# Mutating an antibody Fv against a PadR domain

The target is the transcription regulator PadR N-terminal domain-containing protein.

Target sequence: MSIQVSSELLDGMVLALLKREDMYGYIITNRIAESVSISVSTMYPVLRRLTTAGLLETYDKPFQGRNRRYYRITVAGRMKLVEILKDWEQYKISLDEILYPKNEKHHTREGVK

Starting Fv, with heavy (HC) and light (LC) chains each numbered sequentially: VH: QVQLVQSGAEVKKPGSSVKVSCKASGYSSSDSNVHWVRQAPGQGLEWIGYIVPSYGDKEYNQKFKDKATITADESTNTAYMELSSLRSEDTAVYYCARNYRGLRYWGQGTLVTVSS VL: DIQMTQSPSTLSASVGDRVTITCSASSSVSFLHWYQQKPGKAPKLLIYTVSNLASGVPARFSGSGSGTEFTLTISSLQPDDFATYYCHQTWELPQTFGQGTKVEVK

Predicted complex (target, then binder):
């Protein structure tokens, strides 16, 4: 993928996954890294940053004789996700106006998404 | 451009242990998970586990959780896998691989032969 | 554990043939990869995440599928393509490989 993903969007993707269910590190990091074509190890600073900021919390769950660390979104994390989604929506609108020029009063080309 | 160089072939007696190394080099960043995969003679590929070198996070296939111990030394860009209580069934080629959109970079393999 | 079953186990083909290898997962996966391996060599990544061609891999290779059924296709087999092929899921742990499909000269 040639389009880079900002750290704020990586934060948002982690928070959005964890809004649906608690996950352990492999699932979070692998699903995002494969989706946006980045290194899995790029995701660990994201998890650490979000946890240190109180947007995530962790707990250990017994698994096959070891503890597996799970992440859970906090109330603060849910509030931050709302902010990120709002910013993303505005960013998409602004970017699309530049990338796909059109005039709502006069259309000069066939449909643009 | 990332190169993974593994330690050389080993011949071991049953009951002993072996430690295989996997050193990454190259001028591109390789900050991905390190995976270990084995292949017994004439057989397919089996995933053993992985480690995240900079964070020490690791997971094992349950089949190998009491056989393999995966570690890493980030300062030397080297991952290790130790196999304990070796048996003849542990005879295989052991690969390290780094994940970047699949297992993209592979070491050359280390043949571990367990015989009396 | 998600089991990956490849079909066929062995395939005899001639240069120029269209070759199709299938991979079935015991439950749905979204991350499925294909590798080529020649004797004495490490596996080589061909296709990542179902359908994406890895850098340097010839365009005659393609991947498709979703859910539990996946296909690797070689549109016109070349001499360099006689090898063993593996599918690989990374959706859940443990990661698992198919048992392999050997493509050999007819």
């Amino acid at each position: 993928m040639s389009i880079q993903v900002s750290s704020e969007l990586l934060d948002g993707m982690v928070l959005a996954l964890l809004k649906r269910e608690d996950m352990y590190g492999y699932i979070i990091t692998n699903r995002i890294a494969e989706s946006v074509s980045i290194s899995v190890s790029t995701m660990y600073p994201v998890l650490r940053r979000l946890t240190t900021a109180g947007l995530l919390e962790t707990y250990d769950k017994p698994f096959q004789g070891r503890n597996r660390r799970y992440y859970r979104i906090t109330v603060a994390g849910r509030m931050k996700l709302v902010e990120i989604l709002k910013d993303w929506e505005q960013y998409k609108i602004s970017l699309d106006e530049i990338l796909y020029p059109k005039n709502e009063k006069h259309h000069t080309r066939e449909g643009v998404k | 451009q990332v190169q993974l160089v593994q330690s050389g072939a080993e011949v071991k007696k049953p009951g002993s242990s072996v430690k295989v190394s996997c050193k990454a080099s190259g001028y591109s960043s390789s900050d991905s998970n390190v995976h270990w995969v084995r292949q017994a003679p004439g057989q397919g590929l089996e995933w053993i586990g992985y480690i995240v070198p900079s964070y020490g996070d690791k997971e094992y296939n349950q089949k190998f959780k009491d056989k393999a111990t995966i570690t890493a030394d980030e300062s030397t860009n080297t991952a290790y896998m130790e196999l304990s209580s070796l048996r003849s069934e542990d005879t295989a080629v052991y690969y390290c691989a780094r994940n970047y959109r699949g297992l993209r970079y592979w070491g050359q393999g280390t043949l571990v032969t367990v015989s009396s | 554990d998600i089991q990956m079953t490849q079909s066929p186990s062995t395939l005899s083909a001639s240069v120029g043939d269209r070759v199709t290898i299938t991979c079935s997962a015991s439950s749905s996966v979204s991350f499925l990869h294909w590798y080529q391996q020649k004797p004495g060599k490490a596996p080589k990544l061909l296709i990542y995440t179902v359908s994406n061609l890895a850098s340097g891999v010839p365009a005659r290779f393609s991947g498709s599928g979703s859910g539990t059924e996946f296909t690797l296709t070689i549109s016109s087999l070349q001499p360099d393509d006689f090898a063993t092929y593996y599918c690989h899921q990374t959706w859940e742990l443990p990661q698992t490989f198919g048992q392999g499909t050997k493509v050999e000269v007819k």

All structures and binding effects here are computed by a model, not measured.

## HC Y50H + HC K58Y

Think of this pair as neutral for predicted binding. In CDR-H2, the smaller histidine only grazes target Y26, where tyrosine packed, while HC Y58 gains packing and a backbone hydrogen bond with target R66. HC D31 loses backbone bonds to target S39 and S41. Gains and losses plausibly cancel, and the starting design remains the incumbent.

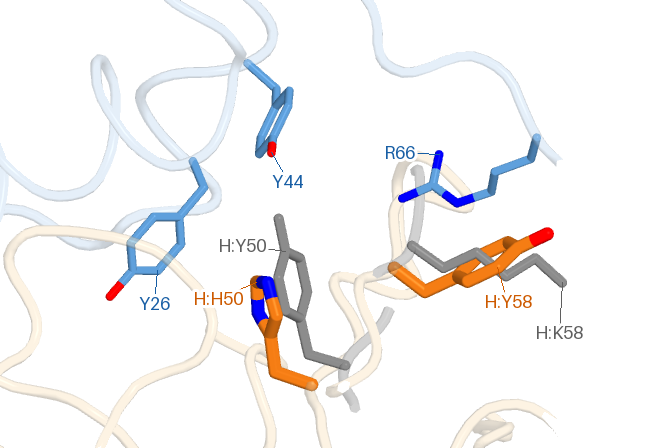
HC Y50H + HC K58Y, with old side chains in gray, new ones in orange, and target Y26, Y44 and R66 in blue. These views use one predicted model apiece and draw its polar contacts as dashes; the text counts only contacts that most of the models share.

## HC E59R + LC T49P

Adding these mutations is expected to make binding far weaker. HC E59 in CDR-H2 forms salt bridges with target R66 and R68, and LC T49 in CDR-L2 hydrogen-bonds to target E34. The mutant cannot be placed reliably, but arginine would face like charges and proline has no hydrogen-bond donor, so either could be responsible.

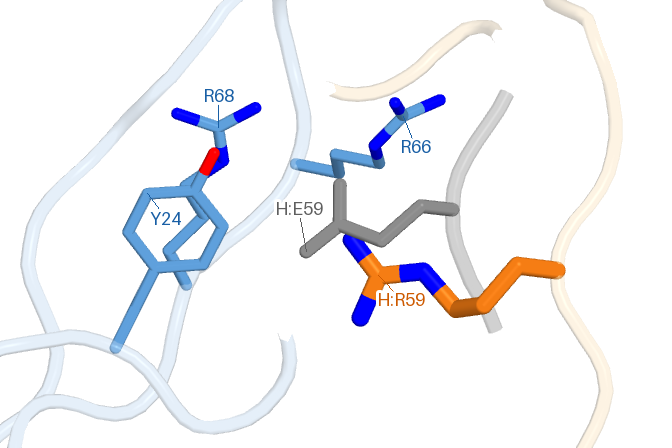
HC E59R with target Y24, R66 and R68.

## HC Y55K + LC T90R

If this pair is engineered in, the target is predicted to find the Fv a much looser partner. HC Y55 in CDR-H2 rests against target Y44, P45 and R48, while LC T90 in CDR-L3 makes backbone hydrogen bonds to target Y26 and N30. No dependable binding mode emerges. Lysine may forfeit the ring's packing, and arginine may be too long for its site.

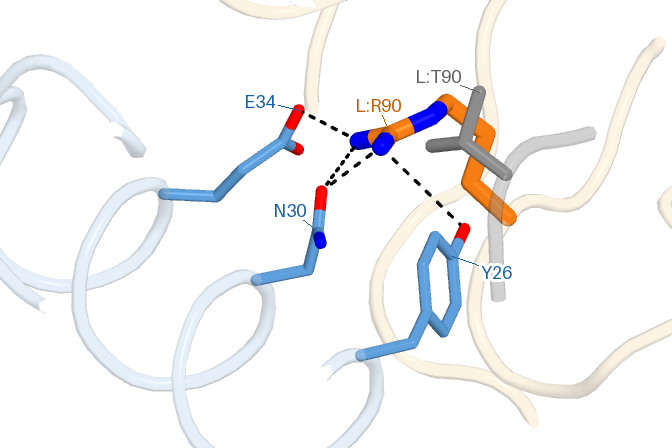
LC T90R with target Y26, N30 and E34.

## HC E59W + LC L93F

As modelled, this mutant may well bind far less tightly than the incumbent. Tryptophan removes the charge that pairs with target R66 and R68, and phenylalanine enlarges a CDR-L3 residue already touching target Y26. The new geometry is uncertain, leaving lost salt bridges and crowding as possible causes.

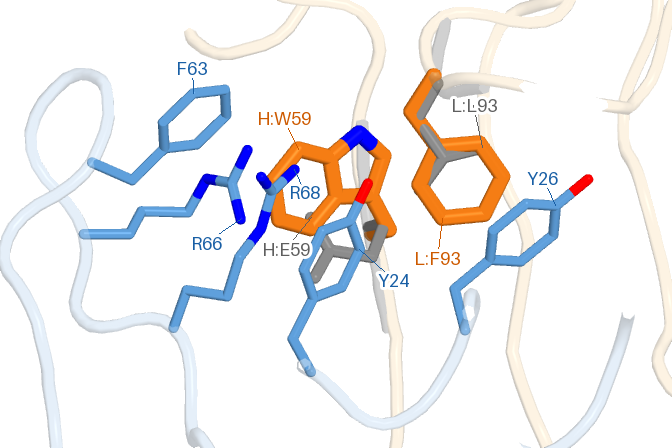
HC E59W + LC L93F laid onto the incumbent's pose, with target Y26, F63, R66 and R68.

## HC S32R + HC N99S

Regard these mutations as making little difference to predicted binding. HC S32 in CDR-H1 skims target S39 and S41, and arginine skims only the latter. In CDR-H3, serine gives up the faint contact of HC N99 with target E34 and V40. The salt bridge from HC E59 to target R66 also disappears, suggesting it is dispensable. The incumbent stays.

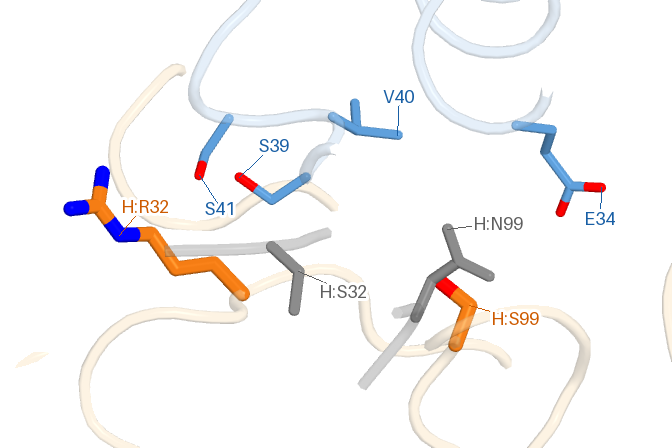
HC S32R + HC N99S with target E34, S39, V40 and S41.

## HC Y100D + LC T90S

Adding this pair should weaken binding, the model predicts. HC Y100 in CDR-H3 brushes target S37, and aspartate brushes target S39 instead. LC S90 keeps the backbone bonds to target Y26 and N30. Elsewhere HC D31 loses contacts while HC Y50 gains a hydrogen bond to target Y44, so the contacts offer no clear explanation.

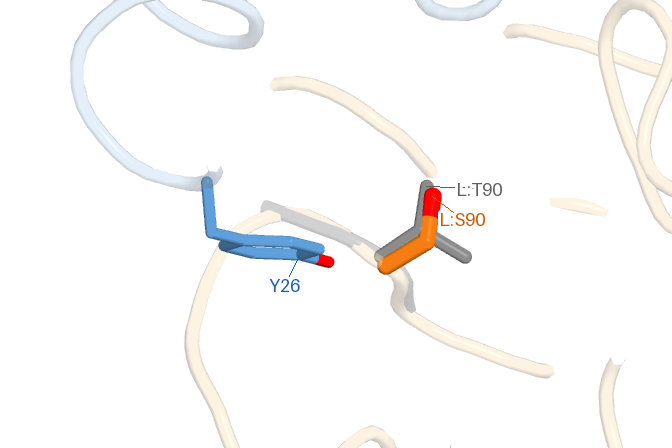
LC T90S near target Y26, with the old binder laid onto the new pose.

## HC N33D + HC G56D

With these mutations built in, the target is predicted to find the Fv a tighter partner. HC N33 in CDR-H1 leans on target V40; aspartate keeps that contact and adds packing and a hydrogen bond with target Y26. In CDR-H2, HC D56 makes a backbone bond to target R66, where glycine had no lasting contact.

A carboxylate is a good acceptor for a tyrosine hydroxyl, and negative charge may suit the nearby arginine, but neither mutation can be credited alone. Both enter the new incumbent.

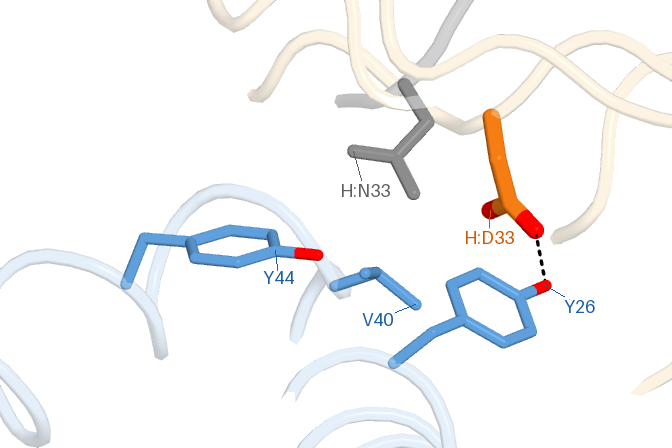
HC N33D with target Y26, V40 and Y44.

## HC Y50W + HC E59K

This mutant may well bind much less tightly than the new incumbent, by the model's estimate. HC Y50 sits against target Y26, while HC E59 now touches target F63 and pairs with target R68. The mutant's placement is unreliable. Tryptophan may crowd the tyrosine, and lysine would bring positive charge toward an arginine.

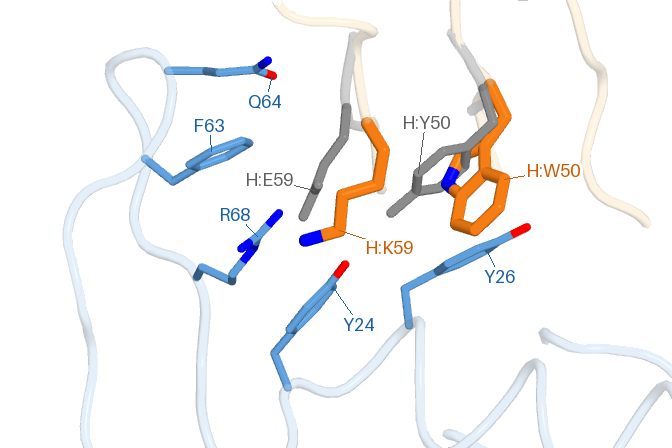
HC Y50W + HC E59K laid onto the incumbent's pose, with target Y26, F63 and R68.

## LC F31Y + LC Q95W

Think of this pair as leaving computed binding about where it was. In CDR-L1, tyrosine preserves phenylalanine's packing against target R31 and E34, adding hydrogen bonds to target S35 and the target R31 backbone. In CDR-L3, tryptophan settles against target Y26, which glutamine hardly reached. However, LC T90 loses a hydrogen bond to target E34. Extra contacts need not bring a net gain, and neither mutation is kept.

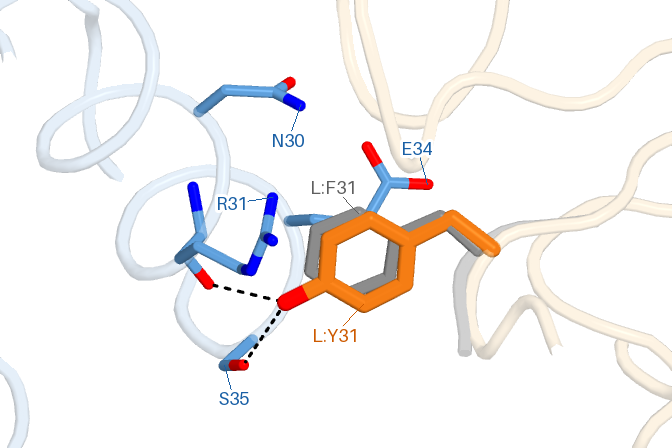
LC F31Y with target N30, R31, E34 and S35.

## LC F31L + LC T90L

Adding these leucines is expected to weaken binding greatly. LC F31 covers target R31 and E34, and LC T90 bonds to target N30 through backbone and also to target E34. With no trustworthy structure for the mutant, the missing flat ring and missing hydroxyl are only suspects.

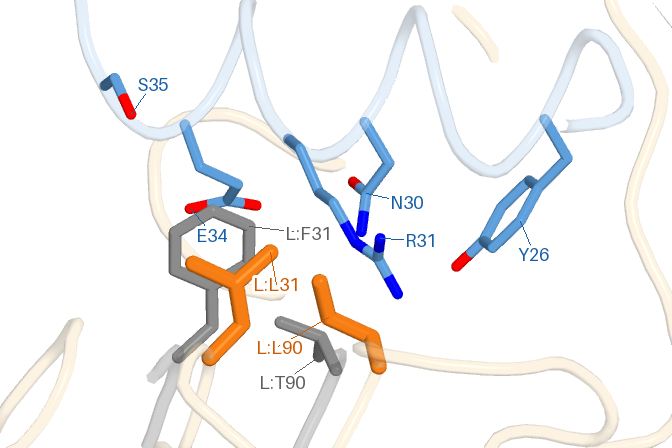
LC F31L + LC T90L with target Y26, N30, R31 and E34.

## HC Y100P + LC Q95F

If this pair is introduced, the target is expected to find the Fv a tighter partner. HC Y100 has no persistent contact in the incumbent, whereas proline nestles against target A33. LC F95 only grazes target Y26 and N30, little more than glutamine did. Hydrogen bonds appear from HC R101 to the target V36 backbone and from LC T49 to target E34.

Proline restricts the backbone and may hold CDR-H3 in a useful shape, though its effect cannot be separated from phenylalanine's. This mutant becomes the incumbent.

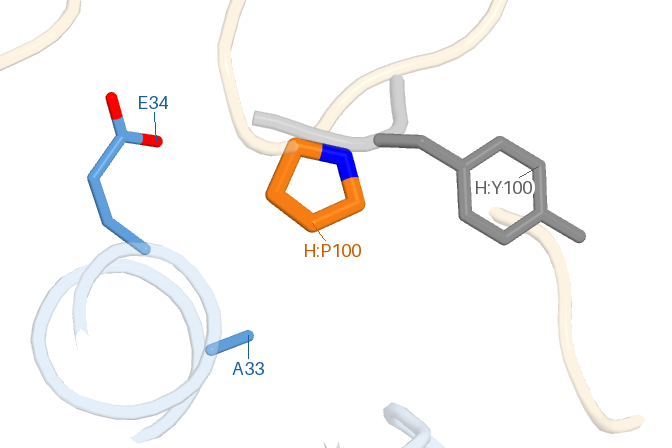
HC Y100P near target A33 and E34, with the old binder laid onto the new pose.

## HC S32Y + HC K58I

As computed, this mutant may well bind far less tightly than the incumbent. Tyrosine gains a backbone bond to target S41 where serine had no stable contact. Isoleucine removes a positive charge beside target R66 and scarcely touches it. Both look helpful locally, yet HC P100 leaves target A33 and HC R101 loses its bond to target V36. Those losses may contribute, but do not readily explain so large a drop.

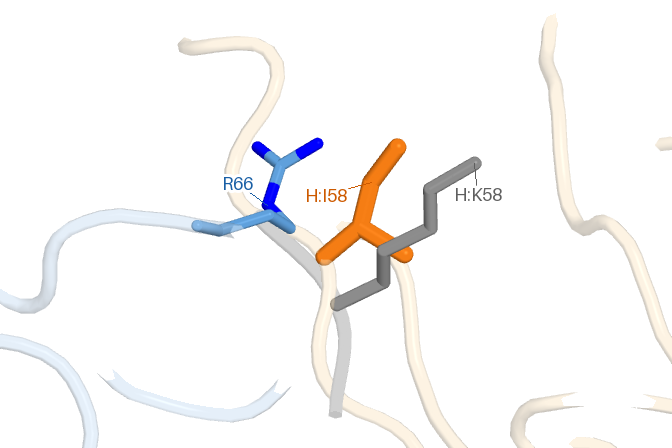
HC K58I with target R66.

## HC K58I + LC F31Y

Consider this pair a large downgrade to predicted binding. HC K58 lies near target R66 and LC F31 against target R31 and E34, but their replacements cannot be located with confidence. LC F31Y was tolerated earlier, while HC K58I recurs in poor mutants. Suspicion therefore falls on isoleucine, whose branched shape may suit this backbone badly.

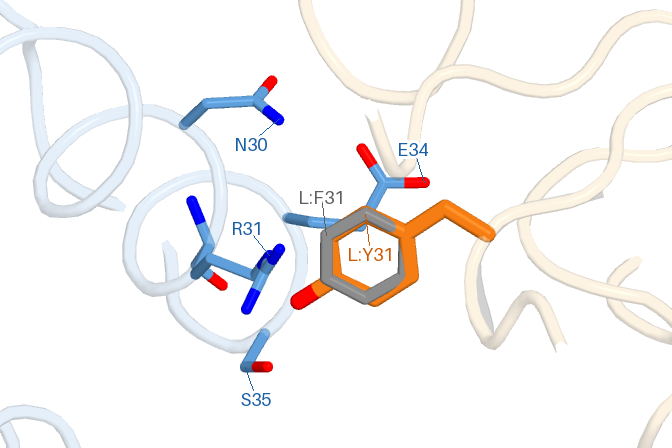
LC F31Y laid onto the incumbent's pose, with target N30, R31, E34 and S35.

## HC R101G + LC H33N

Adding these mutations should make modelled binding far weaker. HC R101 in CDR-H3 lies against target E34 and bonds to the backbone of target E34 and V36; glycine merely skims target E34 and S37. In CDR-L1, asparagine loses the histidine's hydrogen bond to target E34. Both chains thus loosen their hold on the same glutamate, a likely cause of the decline.

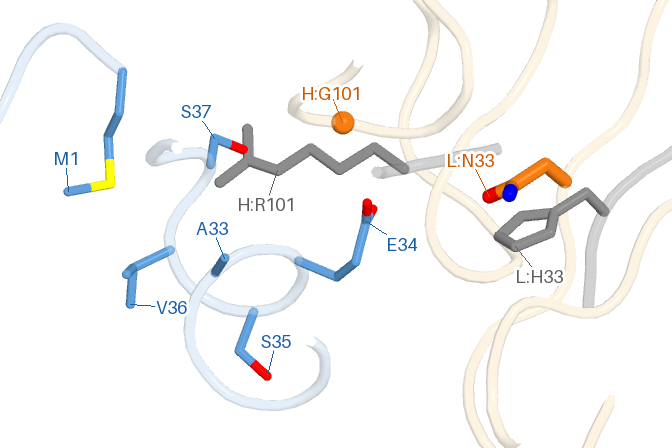
HC R101G + LC H33N with target E34, V36 and S37.

## HC Y55N + LC W91S

With this pair engineered in, the target is predicted to find the Fv a far looser partner. HC Y55 packs against target S41 and Y44, and LC W91 in CDR-L3 against target R31, each also making a hydrogen bond. The model settles on no convincing arrangement. Small polar side chains probably cannot replace these broad aromatic surfaces.

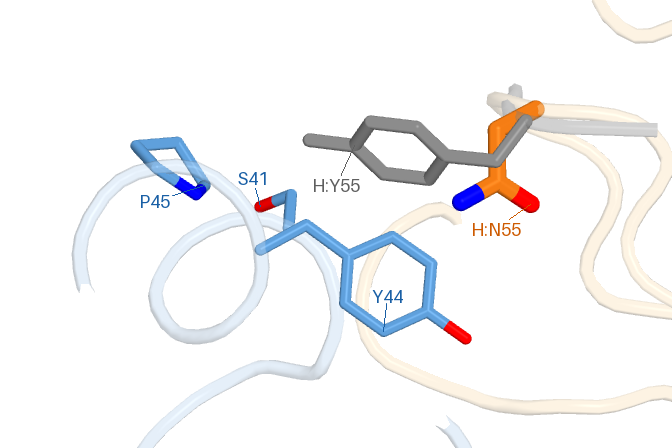
HC Y55N laid onto the incumbent's pose, with target S41, Y44 and P45.

## HC V52Y + LC F31Y

The prediction is that this mutant may well bind much less tightly than the incumbent. HC V52 in CDR-H2 fits against target Y26 and V40, and LC F31 against target R31 and E34. The new contacts are uncertain. Given the earlier tolerance of LC F31Y, a bulky ring in valine's space seems the likelier problem.

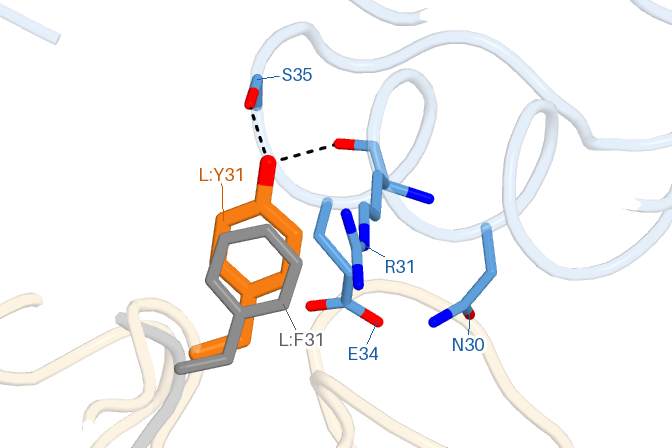
LC F31Y with target N30, R31, E34 and S35.

## HC R101E + HC L103F

Think of this CDR-H3 pair as an upgrade to predicted binding. Glutamate keeps a backbone hydrogen bond to target E34 and trades arginine's other contacts for packing and a hydrogen bond with target S37. Positive charge is apparently unnecessary here. Neither leucine nor phenylalanine at HC 103 steadily touches the target, so any contribution is presumably indirect, perhaps through loop shape. Both mutations are carried forward.

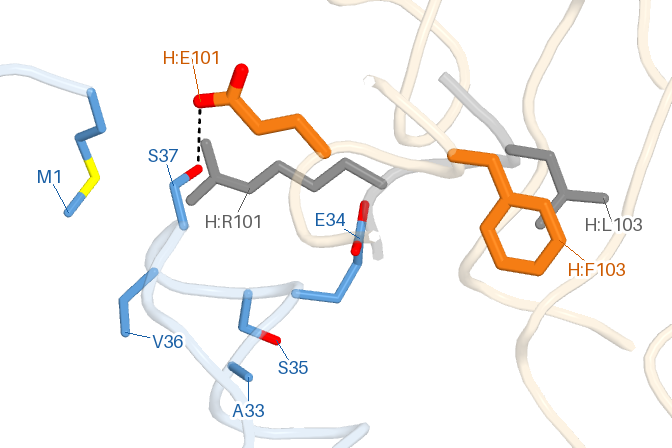
HC R101E + HC L103F with target E34, V36 and S37.

## What this target wants from a binder

The best design combines HC N33D + HC G56D + HC Y100P + HC R101E + HC L103F + LC Q95F. It is predicted to bind far better than the start, with a confidently modelled interface.

Final sequence: VH: QVQLVQSGAEVKKPGSSVKVSCKASGYSSSDSDVHWVRQAPGQGLEWIGYIVPSYDDKEYNQKFKDKATITADESTNTAYMELSSLRSEDTAVYYCARNPEGFRYWGQGTLVTVSS VL: DIQMTQSPSTLSASVGDRVTITCSASSSVSFLHWYQQKPGKAPKLLIYTVSNLASGVPARFSGSGSGTEFTLTISSLQPDDFATYYCHQTWELPFTFGQGTKVEVK

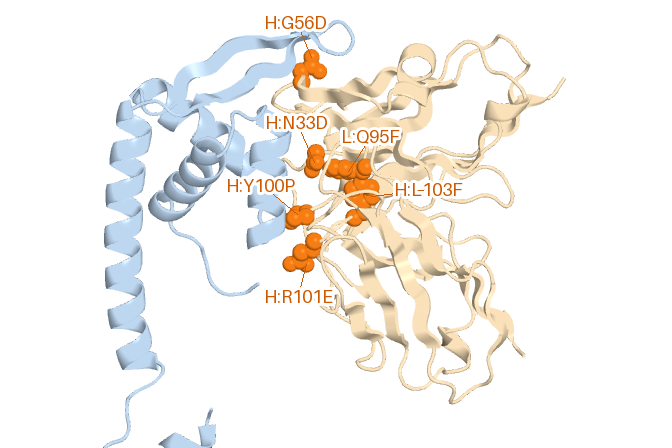
The final complex, with the target in pale blue, the binder in pale orange and side chains that differ from the start as orange spheres.

The predictions favor enclosing target Y26 with hydrogen-bond partners at HC D33 and HC H35 and close packing from HC Y50, HC V52 and LC L93. They favor aromatic rings at HC 55, against target Y44, and at LC 31 and LC 91, against target R31. Near target R66 and R68 they prefer an acidic CDR-H2, with HC D56 and the salt-bridging HC E59. Around target E34 and S37 they favor polar LC H33 and LC T49, plus a CDR-H3 that offers backbone bonds and carries proline at HC 100 and glutamate at HC 101.

The predictions disfavor replacing the acid at HC 59, adding bulk at HC 50, HC 52 or LC 90, stripping the aromatic rings that face target Y44 and R31, placing isoleucine at HC 58, or releasing target E34 from both chains. Because the mutations came in pairs, each single-position preference remains an inference.